# Fitting an antibody to an LpdD-like protein

A lysine on a target helix offers its positive charge to the antibody, which meets it with an aspartate and a stretch of loop backbone. The target is an LpdD-like chaperone-like domain-containing protein from Ligilactobacillus, and the binder is an antibody Fv with a heavy chain (HC) and a light chain (LC). Nothing here has been made or tested: the structures and binding effects are all predictions.

Target: MEQREFSVTLADYTITLTALQLGRDLFVSITGGDVPHIGTLTSYAKEGVLSLQQFPSHSGRVHKDNVLAERVLTTIKPYLQGNCVLTAGVHVDGITKEQIQASFTMVDQLAEKLAQWLKTEQIMTPLPQYKKS

Starting design: VH: EVQLQESGPSLVKPSQTLSLTCSVTGDSVTGDFWSWIRKFPGNKLEYMGYIMLFGGTDYHPSLKSRISITRDTSKNQYYLQLNSVTTEDTATYYCARWYFDYWGQGTSVTVSS VL: DIVLTQSPATLSVTPGDSVSLSCRASQSIGEALHWYQQKSHESPRLLIKYASNLMSGIPSRFSGSGSGTDFTLSINSVETEDFGMYFCQQTFLLLPTFGGGTKLEIK

Co-folded model of the target and the binder:
């Protein structure tokens, strides 16, 4: 089970992306600011099926937590071998307009780092062989 | 391969609504961010807005009061509606995927009496 | 809004010349700058993403460099198929913006 963590700091706060490889599937956590949390859950299944859950404890509209996960997903999608689940929860007390804008820049940089890691893993990791049940 | 094709009228009268369709093949309109861009006479490109994976939209502030981007997932199409057009809206209109790696061929729209 | 200023507005060259096109941002945008080519009567084509990453299928005579506010697209030994418009674009903010373009034309 392989894991990677990437961080980017801009506009006086940090966003962290953690990725966990579960066989062919990928789990991604996007957190940042003063109180990391789960604001949204985005899922991508093989065959292109998508779902989104927004949790009431966090407003995604100003931070747009789902937009962060969606930007990461669109960047890494070509390199996914299976299902992908992304959580996003970024909270900065008294967040400024500059900090909201910086969140999109930071996650785009994190998404590129994740994409490069996934590209390397595709080269080094053979496809799983499933046993008959 | 991803392909995008714009369709709609080439001539629209001032004060009317411009409506354009982008037909997408090779990818899903729910699988990425999908945008509208226009090129004015004189080669100025203006980003108009996009629709996201779950139907959320964001628009250029100068257009926000009169623009709408929508989609129909069963037809794999997305749409531009621009209300109350003027001659300043005369442009070539493009649909494009996010990071603009795939563009339609463009459709020329003239706003004139 | 982030303003992108491209220079020169027009560049007249002979095939075989090497050229550089400039894009300057009104604020730092890191490497979130992309380059497009648009030939007459065609749609724009993405050449380079994130300042220096050449897209698949784009000839190696194209290269990009820069970060922060100053960016350059270089074409080593211009070919006749390279004439047309070149645009830079930023995606640093949620709302992308484009530069005014540089026209590359035959002398």
């Amino acid at each position: 089970m392989e894991q990677r963590e990437f961080s980017v700091t801009l506009a006086d706060y940090t966003i962290t992306l953690t990725a966990l490889q579960l066989g062919r599937d990928l789990f991604v956590s996007i957190t940042g600011g003063d109180v990391p949390h789960i604001g949204t859950l985005t899922s991508y299944a093989k065959e292109g099926v998508l779902s989104l859950q927004q949790f009431p404890s966090h407003s995604g509209r100003v931070h747009k937590d789902n937009v962060l996960a969606e930007r990461v997903l669109t960047t890494i999608k070509p390199y996914l071998q299976g299902n992908c689940v992304l959580t996003a929860g970024v909270h900065v007390d008294g967040i400024t307009k500059e900090q909201i804008q910086a969140s999109f820049t930071m996650v785009d940089q994190l998404a590129e780092k994740l994409a490069q890691w996934l590209k390397t893993e595709q080269i080094m990791t053979p496809l799983p062989q499933y046993k008959k049940s | 391969e991803v392909q995008l094709q714009e369709s709609g009228p080439s001539l629209v009268k001032p004060s009317q609504t411009l409506s354009l369709t982008c037909s997408v093949t090779g990818d899903s309109v729910t699988g990425d961010f999908w945008s509208w861009i226009r090129k004015f006479p004189g080669n100025k490109l203006e980003y108009m807005g996009y629709i996201m994976l779950f139907g959320g939209t964001d628009y250029h502030p100068s257009l926000k009061s009169r623009i709408s981007i929508t989609r129909d997932t069963s037809k794999n199409q997305y749409y531009l509606q621009l209300n109350s057009v003027t001659t300043e809206d005369t442009a070539t209109y493009y649909c494009a995927r996010w990071y603009f790696d795939y563009w339609g061929q463009g459709t020329s729209v003239t706003v004139s009496s | 809004d982030i303003v992108l200023t491209q220079s020169p507005a027009t560049l007249s060259v002979t095939p075989g010349d090497s050229v550089s096109l400039s894009c300057r941002a009104s604020q730092s945008i890191g490497e979130a700058l992309h380059w497009y080519q648009q030939k007459s009567h065609e749609s724009p084509r993405l050449l380079i993403k994130y300042a220096s990453n050449l897209m698949s299928g784009i000839p190696s005579r194209f290269s990009g460099s820069g970060s922060g506010t100053d960016f350059t697209l270089s074409i080593n030994s211009v070919e006749t198929e390279d004439f047309g418009m070149y645009f830079c674009q930023q995606t640093f903010l949620l709302l992308p913006t484009f530069g005014g373009g540089t026209k590359l034309e035959i002398k």

Numbering runs sequentially along each chain, without a special antibody scheme. Residues marked HC or LC are the binder's, and all others are the target's. Each mutant is compared with the working design, the best one so far.

## The heavy-chain loops

HC Gly56, in CDR-H2, has no steady contact with the target. Phenylalanine in its place: keep or toss? Toss; predicted binding worsens. The ring only grazes Leu52, Gln54 and Asn66, which probably does not repay the loss of glycine's flexibility.

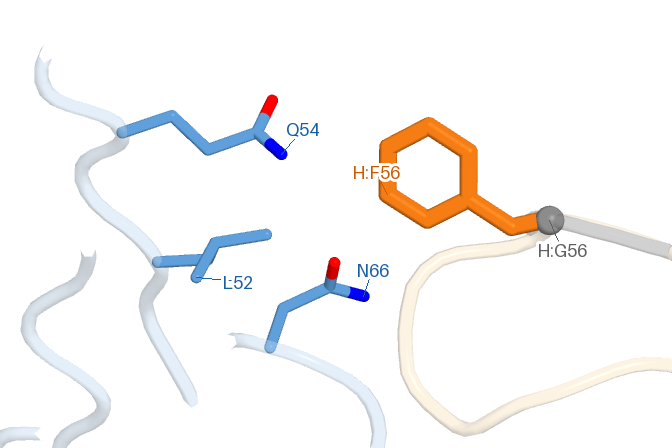
Phenylalanine in place of HC Gly56 near Leu52, Gln54 and Asn66, with the old side chain gray, the new one orange and target residues blue. Here and below, any dashes link polar atoms that lie close in one sampled model; the discussion ignores those that don't recur across predictions.

HC Asp32, in CDR-H1, rests against Thr74. Does glutamate in its place make a weaker binder? No, predicted binding is about the same. The longer acid forms a salt bridge with Lys77, but that lysine already pairs with HC Asp27, so a second partner may add little. Aspartate stays.

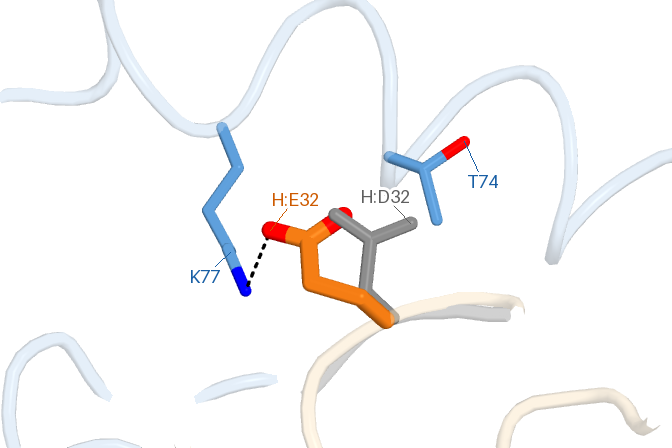
Glutamate in place of HC Asp32, with Thr74 and Lys77.

HC Met52, in CDR-H2, lies against Val67. Any binding penalty from phenylalanine in its place? Yes, a large predicted one, so methionine stays. The mutant has no reliable modelled pose from which to read contacts. Perhaps a rigid ring cannot fit where a flexible chain does.

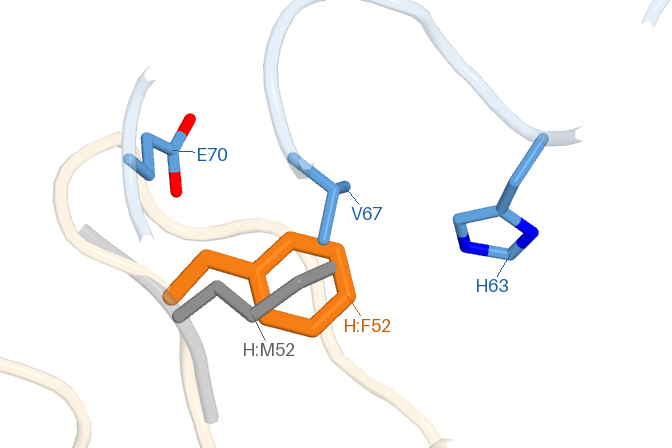
Phenylalanine in place of HC Met52, with His63, Val67 and Glu70.

HC Gly31, in CDR-H1, hydrogen-bonds to Lys77 through its backbone. Threonine in its place: keep or toss? Keep; predicted binding improves. The backbone bond survives, while the side chain adds another to Lys77 and nestles against Tyr44, Gly48 and Leu50. HC Asp32 also gains a salt bridge to the lysine. A small side chain with a hydroxyl seems well suited to this partly polar spot.

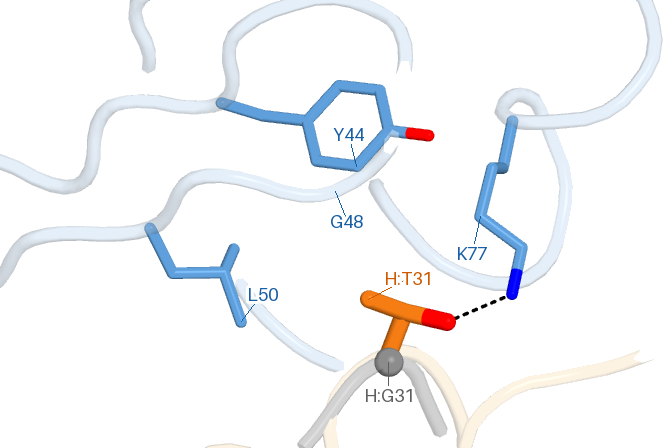
Threonine in place of HC Gly31, with Tyr44, Gly48, Leu50 and Lys77.

HC Trp98, in CDR-H3, leans on Arg71. Does tyrosine in its place weaken binding? No, the prediction hardly moves. Tyrosine only brushes Arg71, and HC Tyr99 loses its hydrogen bond to Asp108. The contacts do not explain why these losses cost so little, and tryptophan stays.

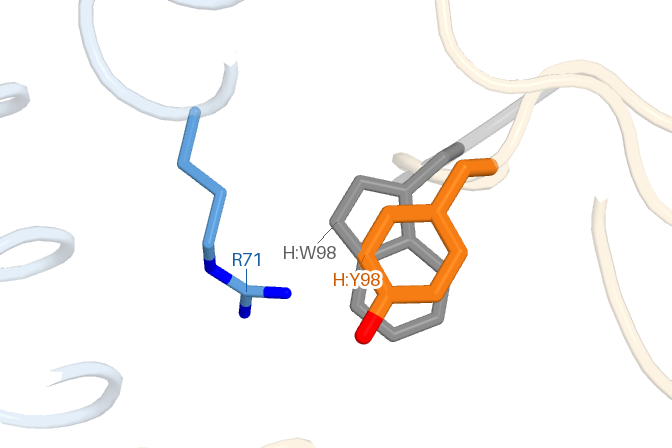
Tyrosine in place of HC Trp98, with Arg71.

## The two helices and the neighboring strand

LC Leu93, in CDR-L3, makes only glancing contact with Gln101 and Thr105. Any penalty from glycine in its place? None; it brings a predicted bonus and joins the working design. Its backbone hydrogen-bonds to Thr105 as that of LC Phe92 lets go, and HC Tyr99 gains a bond to Thr75. Shedding a little-used side chain may let the loop settle better against the helix.

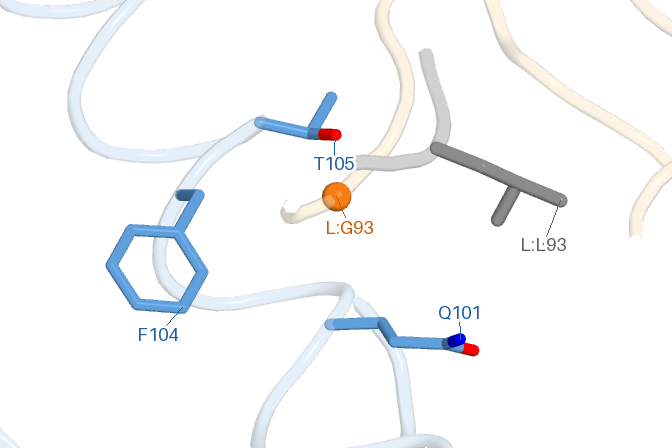
Glycine in place of LC Leu93, with Gln101, Phe104 and Thr105.

HC Phe54, in CDR-H2, spreads across Thr42, Leu50, Ser51, Leu52 and Glu70. Isoleucine in its place: keep or toss? Keep; modelled binding improves. Isoleucine sits against Val49 and Glu70, and its backbone hydrogen-bonds to Glu70. Nearby, HC Met52 reaches Glu70, HC Phe33 reaches Val67 and HC Thr30 bonds to the backbone of Glu47, though a few contacts elsewhere disappear. The smaller side chain probably lets the heavy-chain loops seat better.

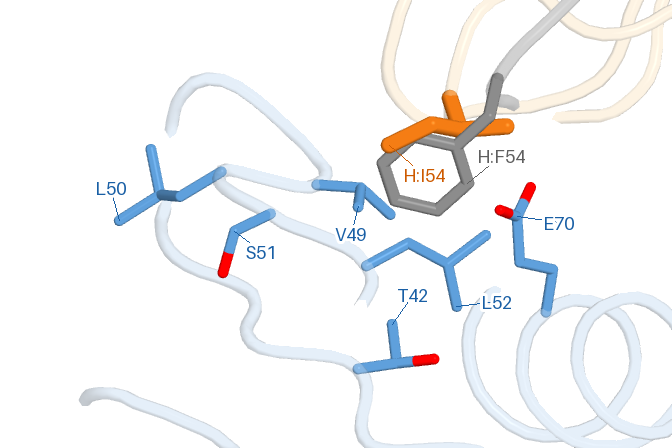
Isoleucine in place of HC Phe54, with Thr42, Val49, Leu50, Ser51, Leu52 and Glu70.

HC Tyr99, in CDR-H3, hydrogen-bonds to Thr75 and Asp108, while LC Gly30, in CDR-L1, has no lasting contact. Do arginine in place of HC Tyr99 and aspartate in place of LC Gly30 together make a weaker binder? No, a stronger one is predicted, and both carry forward. The arginine hydrogen-bonds to Thr74 and Thr75, and the aspartate touches Leu10 and bonds to Gln109. Both find polar partners on the helices, but the gain cannot be assigned to either alone.

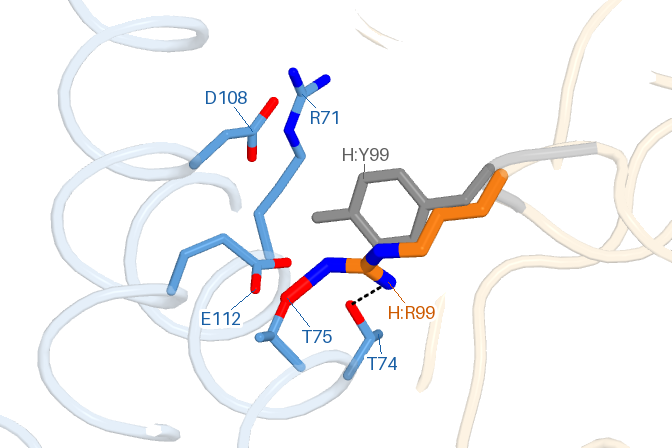
Arginine in place of HC Tyr99, with Arg71, Thr74, Thr75, Asp108 and Glu112.

LC Phe92, in CDR-L3, covers Gln101, Ala102 and Thr105, and by now its backbone again bonds to Thr105. Any penalty from tyrosine in its place? None is predicted, and no real bonus either, so phenylalanine stays. Tyrosine keeps those contacts and adds a hydrogen bond to Glu98, which may merely replace bonds to water.

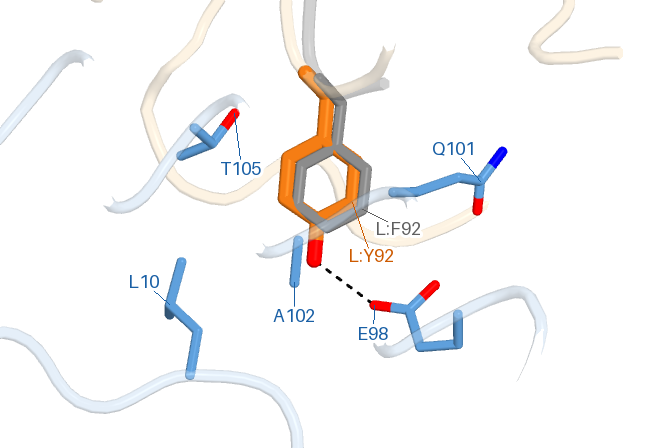
Tyrosine in place of LC Phe92, with Leu10, Glu98, Gln101, Ala102 and Thr105.

## Around Glu70 and Lys77

HC Met52 now touches Asn66, Val67 and Glu70. Tryptophan in its place: keep or toss? Toss; predicted binding falls sharply. The ring meets Lys64 and Val67 but misses Asn66 and Glu70, and backbone bonds from HC Ile54 to Glu70 and from LC Phe92 to Thr105 are lost. Together with the phenylalanine mutant, this suggests that aromatic bulk here disturbs the wider fit.

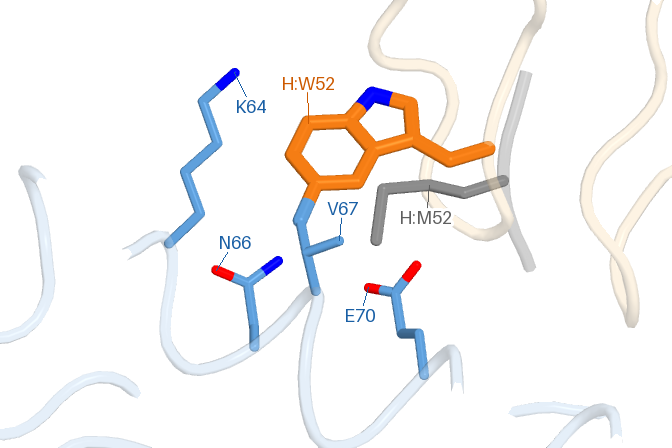
Tryptophan in place of HC Met52, with Lys64, Asn66, Val67 and Glu70.

HC Asp32 now both touches Thr74 and pairs with Lys77. Does threonine in its place weaken binding? No, predicted binding is essentially level, and aspartate stays. The new side chain and the backbone of HC Thr31 hydrogen-bond to Thr74, while HC Asp27 and HC Thr31 lose their bonds to Lys77. The loop appears to trade one set of polar contacts for another of similar worth.

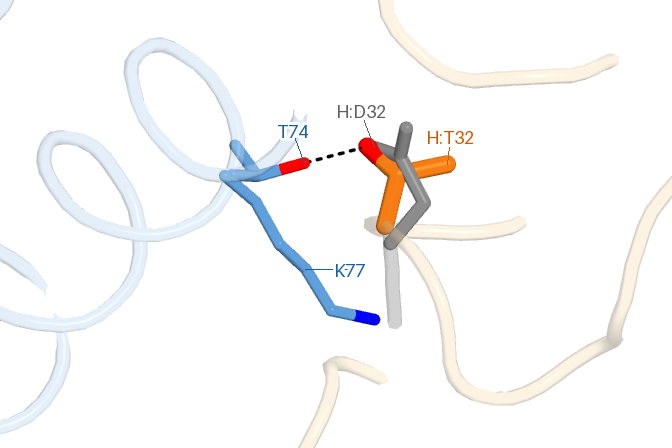
Threonine in place of HC Asp32, with Thr74 and Lys77.

HC Thr30, in CDR-H1, hydrogen-bonds to the backbone of Glu47, and LC Gln27, in CDR-L1, bonds to Gln101. Any penalty from alanine in place of HC Thr30 together with asparagine in place of LC Gln27? Yes, a heavy predicted one, and neither is kept. Alanine has no hydroxyl and just skims Glu47, Gly48 and Val49, while the shorter asparagine finds no steady partner. HC Met52 and HC Ile54 also lose contacts with Glu70. The missing hydrogen bonds are a likely cause, but either change could account for most of the drop.

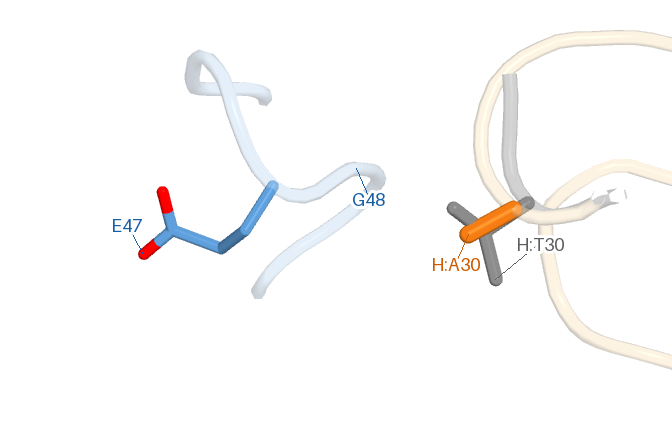
Alanine in place of HC Thr30, with Glu47 and Gly48.

HC Thr31 holds Lys77 through both backbone and side chain. Leucine in its place: keep or toss? Toss; binding is predicted to be far worse. Leucine presses against Tyr44, Gly48 and Lys77 and keeps the backbone bond, but cannot form the side-chain one. HC Leu53 also loses touch with Tyr44. Since even glycine serves here, unwelcome bulk probably matters as well as the missing hydroxyl.

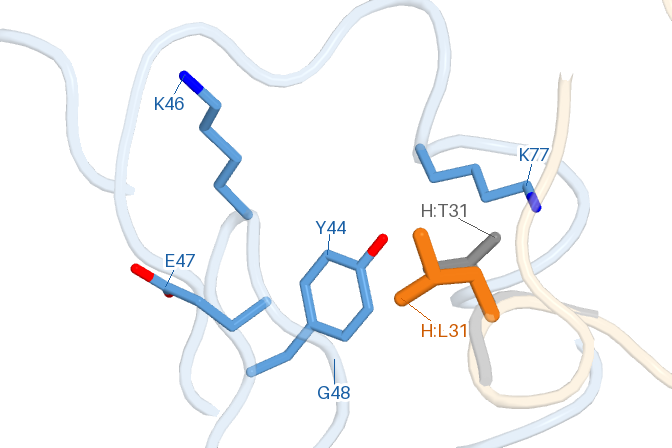
Leucine in place of HC Thr31, with Tyr44, Lys46, Glu47, Gly48 and Lys77.

HC Phe33, in CDR-H1, spans Val67, Glu70, Arg71 and Thr74. HC Ile54 touches Val49, Leu52 and Glu70, with a backbone bond to Glu70. Do isoleucine in place of HC Phe33 and phenylalanine in place of HC Ile54 make a weaker binder? Yes, the pair is predicted to be weaker and is dropped. The isoleucine reaches only Arg71 and Thr74, while the phenylalanine regains its old contacts without the backbone bond. Isoleucine has already outperformed phenylalanine at HC position 54, so the cost of changing HC Phe33 remains uncertain.

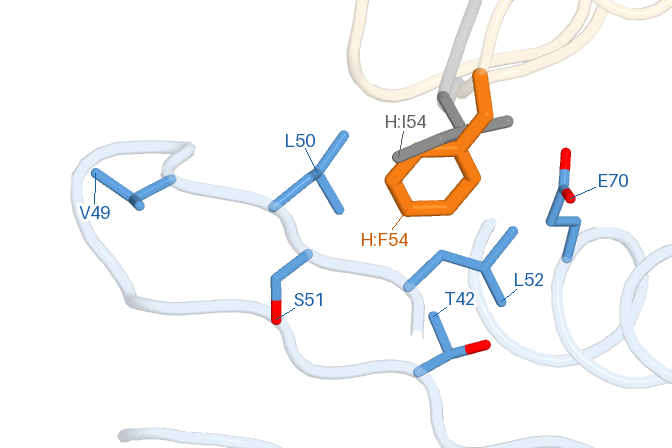
Phenylalanine in place of HC Ile54, with Thr42, Val49, Leu50, Ser51, Leu52 and Glu70.

## The whole interface

The best design carries HC Thr31, HC Ile54, HC Arg99, LC Asp30 and LC Gly93. It is predicted to bind far better than the starting design, and its interface is modelled with confidence.

Final design: VH: EVQLQESGPSLVKPSQTLSLTCSVTGDSVTTDFWSWIRKFPGNKLEYMGYIMLIGGTDYHPSLKSRISITRDTSKNQYYLQLNSVTTEDTATYYCARWRFDYWGQGTSVTVSS VL: DIVLTQSPATLSVTPGDSVSLSCRASQSIDEALHWYQQKSHESPRLLIKYASNLMSGIPSRFSGSGSGTDFTLSINSVETEDFGMYFCQQTFGLLPTFGGGTKLEIK

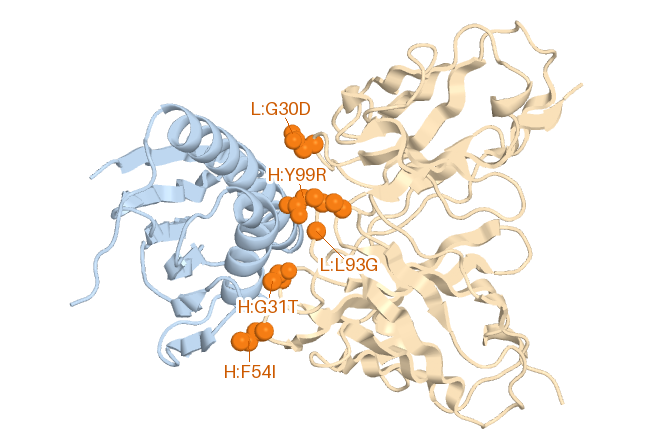
The final complex, with the target pale blue, the binder pale orange and side chains that differ from the start as orange spheres.

Along the helix from Asn66 to Lys77, the predictions favor flexible methionine at HC position 52 and compact isoleucine at HC position 54, with HC Leu53 and HC Phe33 completing the packing. Near Lys77 they favor small, polar threonine at HC position 31. HC position 32 tolerates aspartate, glutamate or threonine, and HC position 98 accepts tryptophan or tyrosine.

On the helix bearing Thr105, they favor glycine at LC position 93 beside either phenylalanine or tyrosine at LC position 92. Two pairs of hydrogen-bonding side chains are also favored, though each is judged only as a pair: HC Arg99 with LC Asp30, and HC Thr30 with LC Gln27.

The predictions argue against aromatic rings at HC positions 52, 54 and 56, and against leucine at HC position 31. On this surface, a side chain that lets the loops settle and keep their hydrogen bonds tends to fare better than one that simply adds bulk.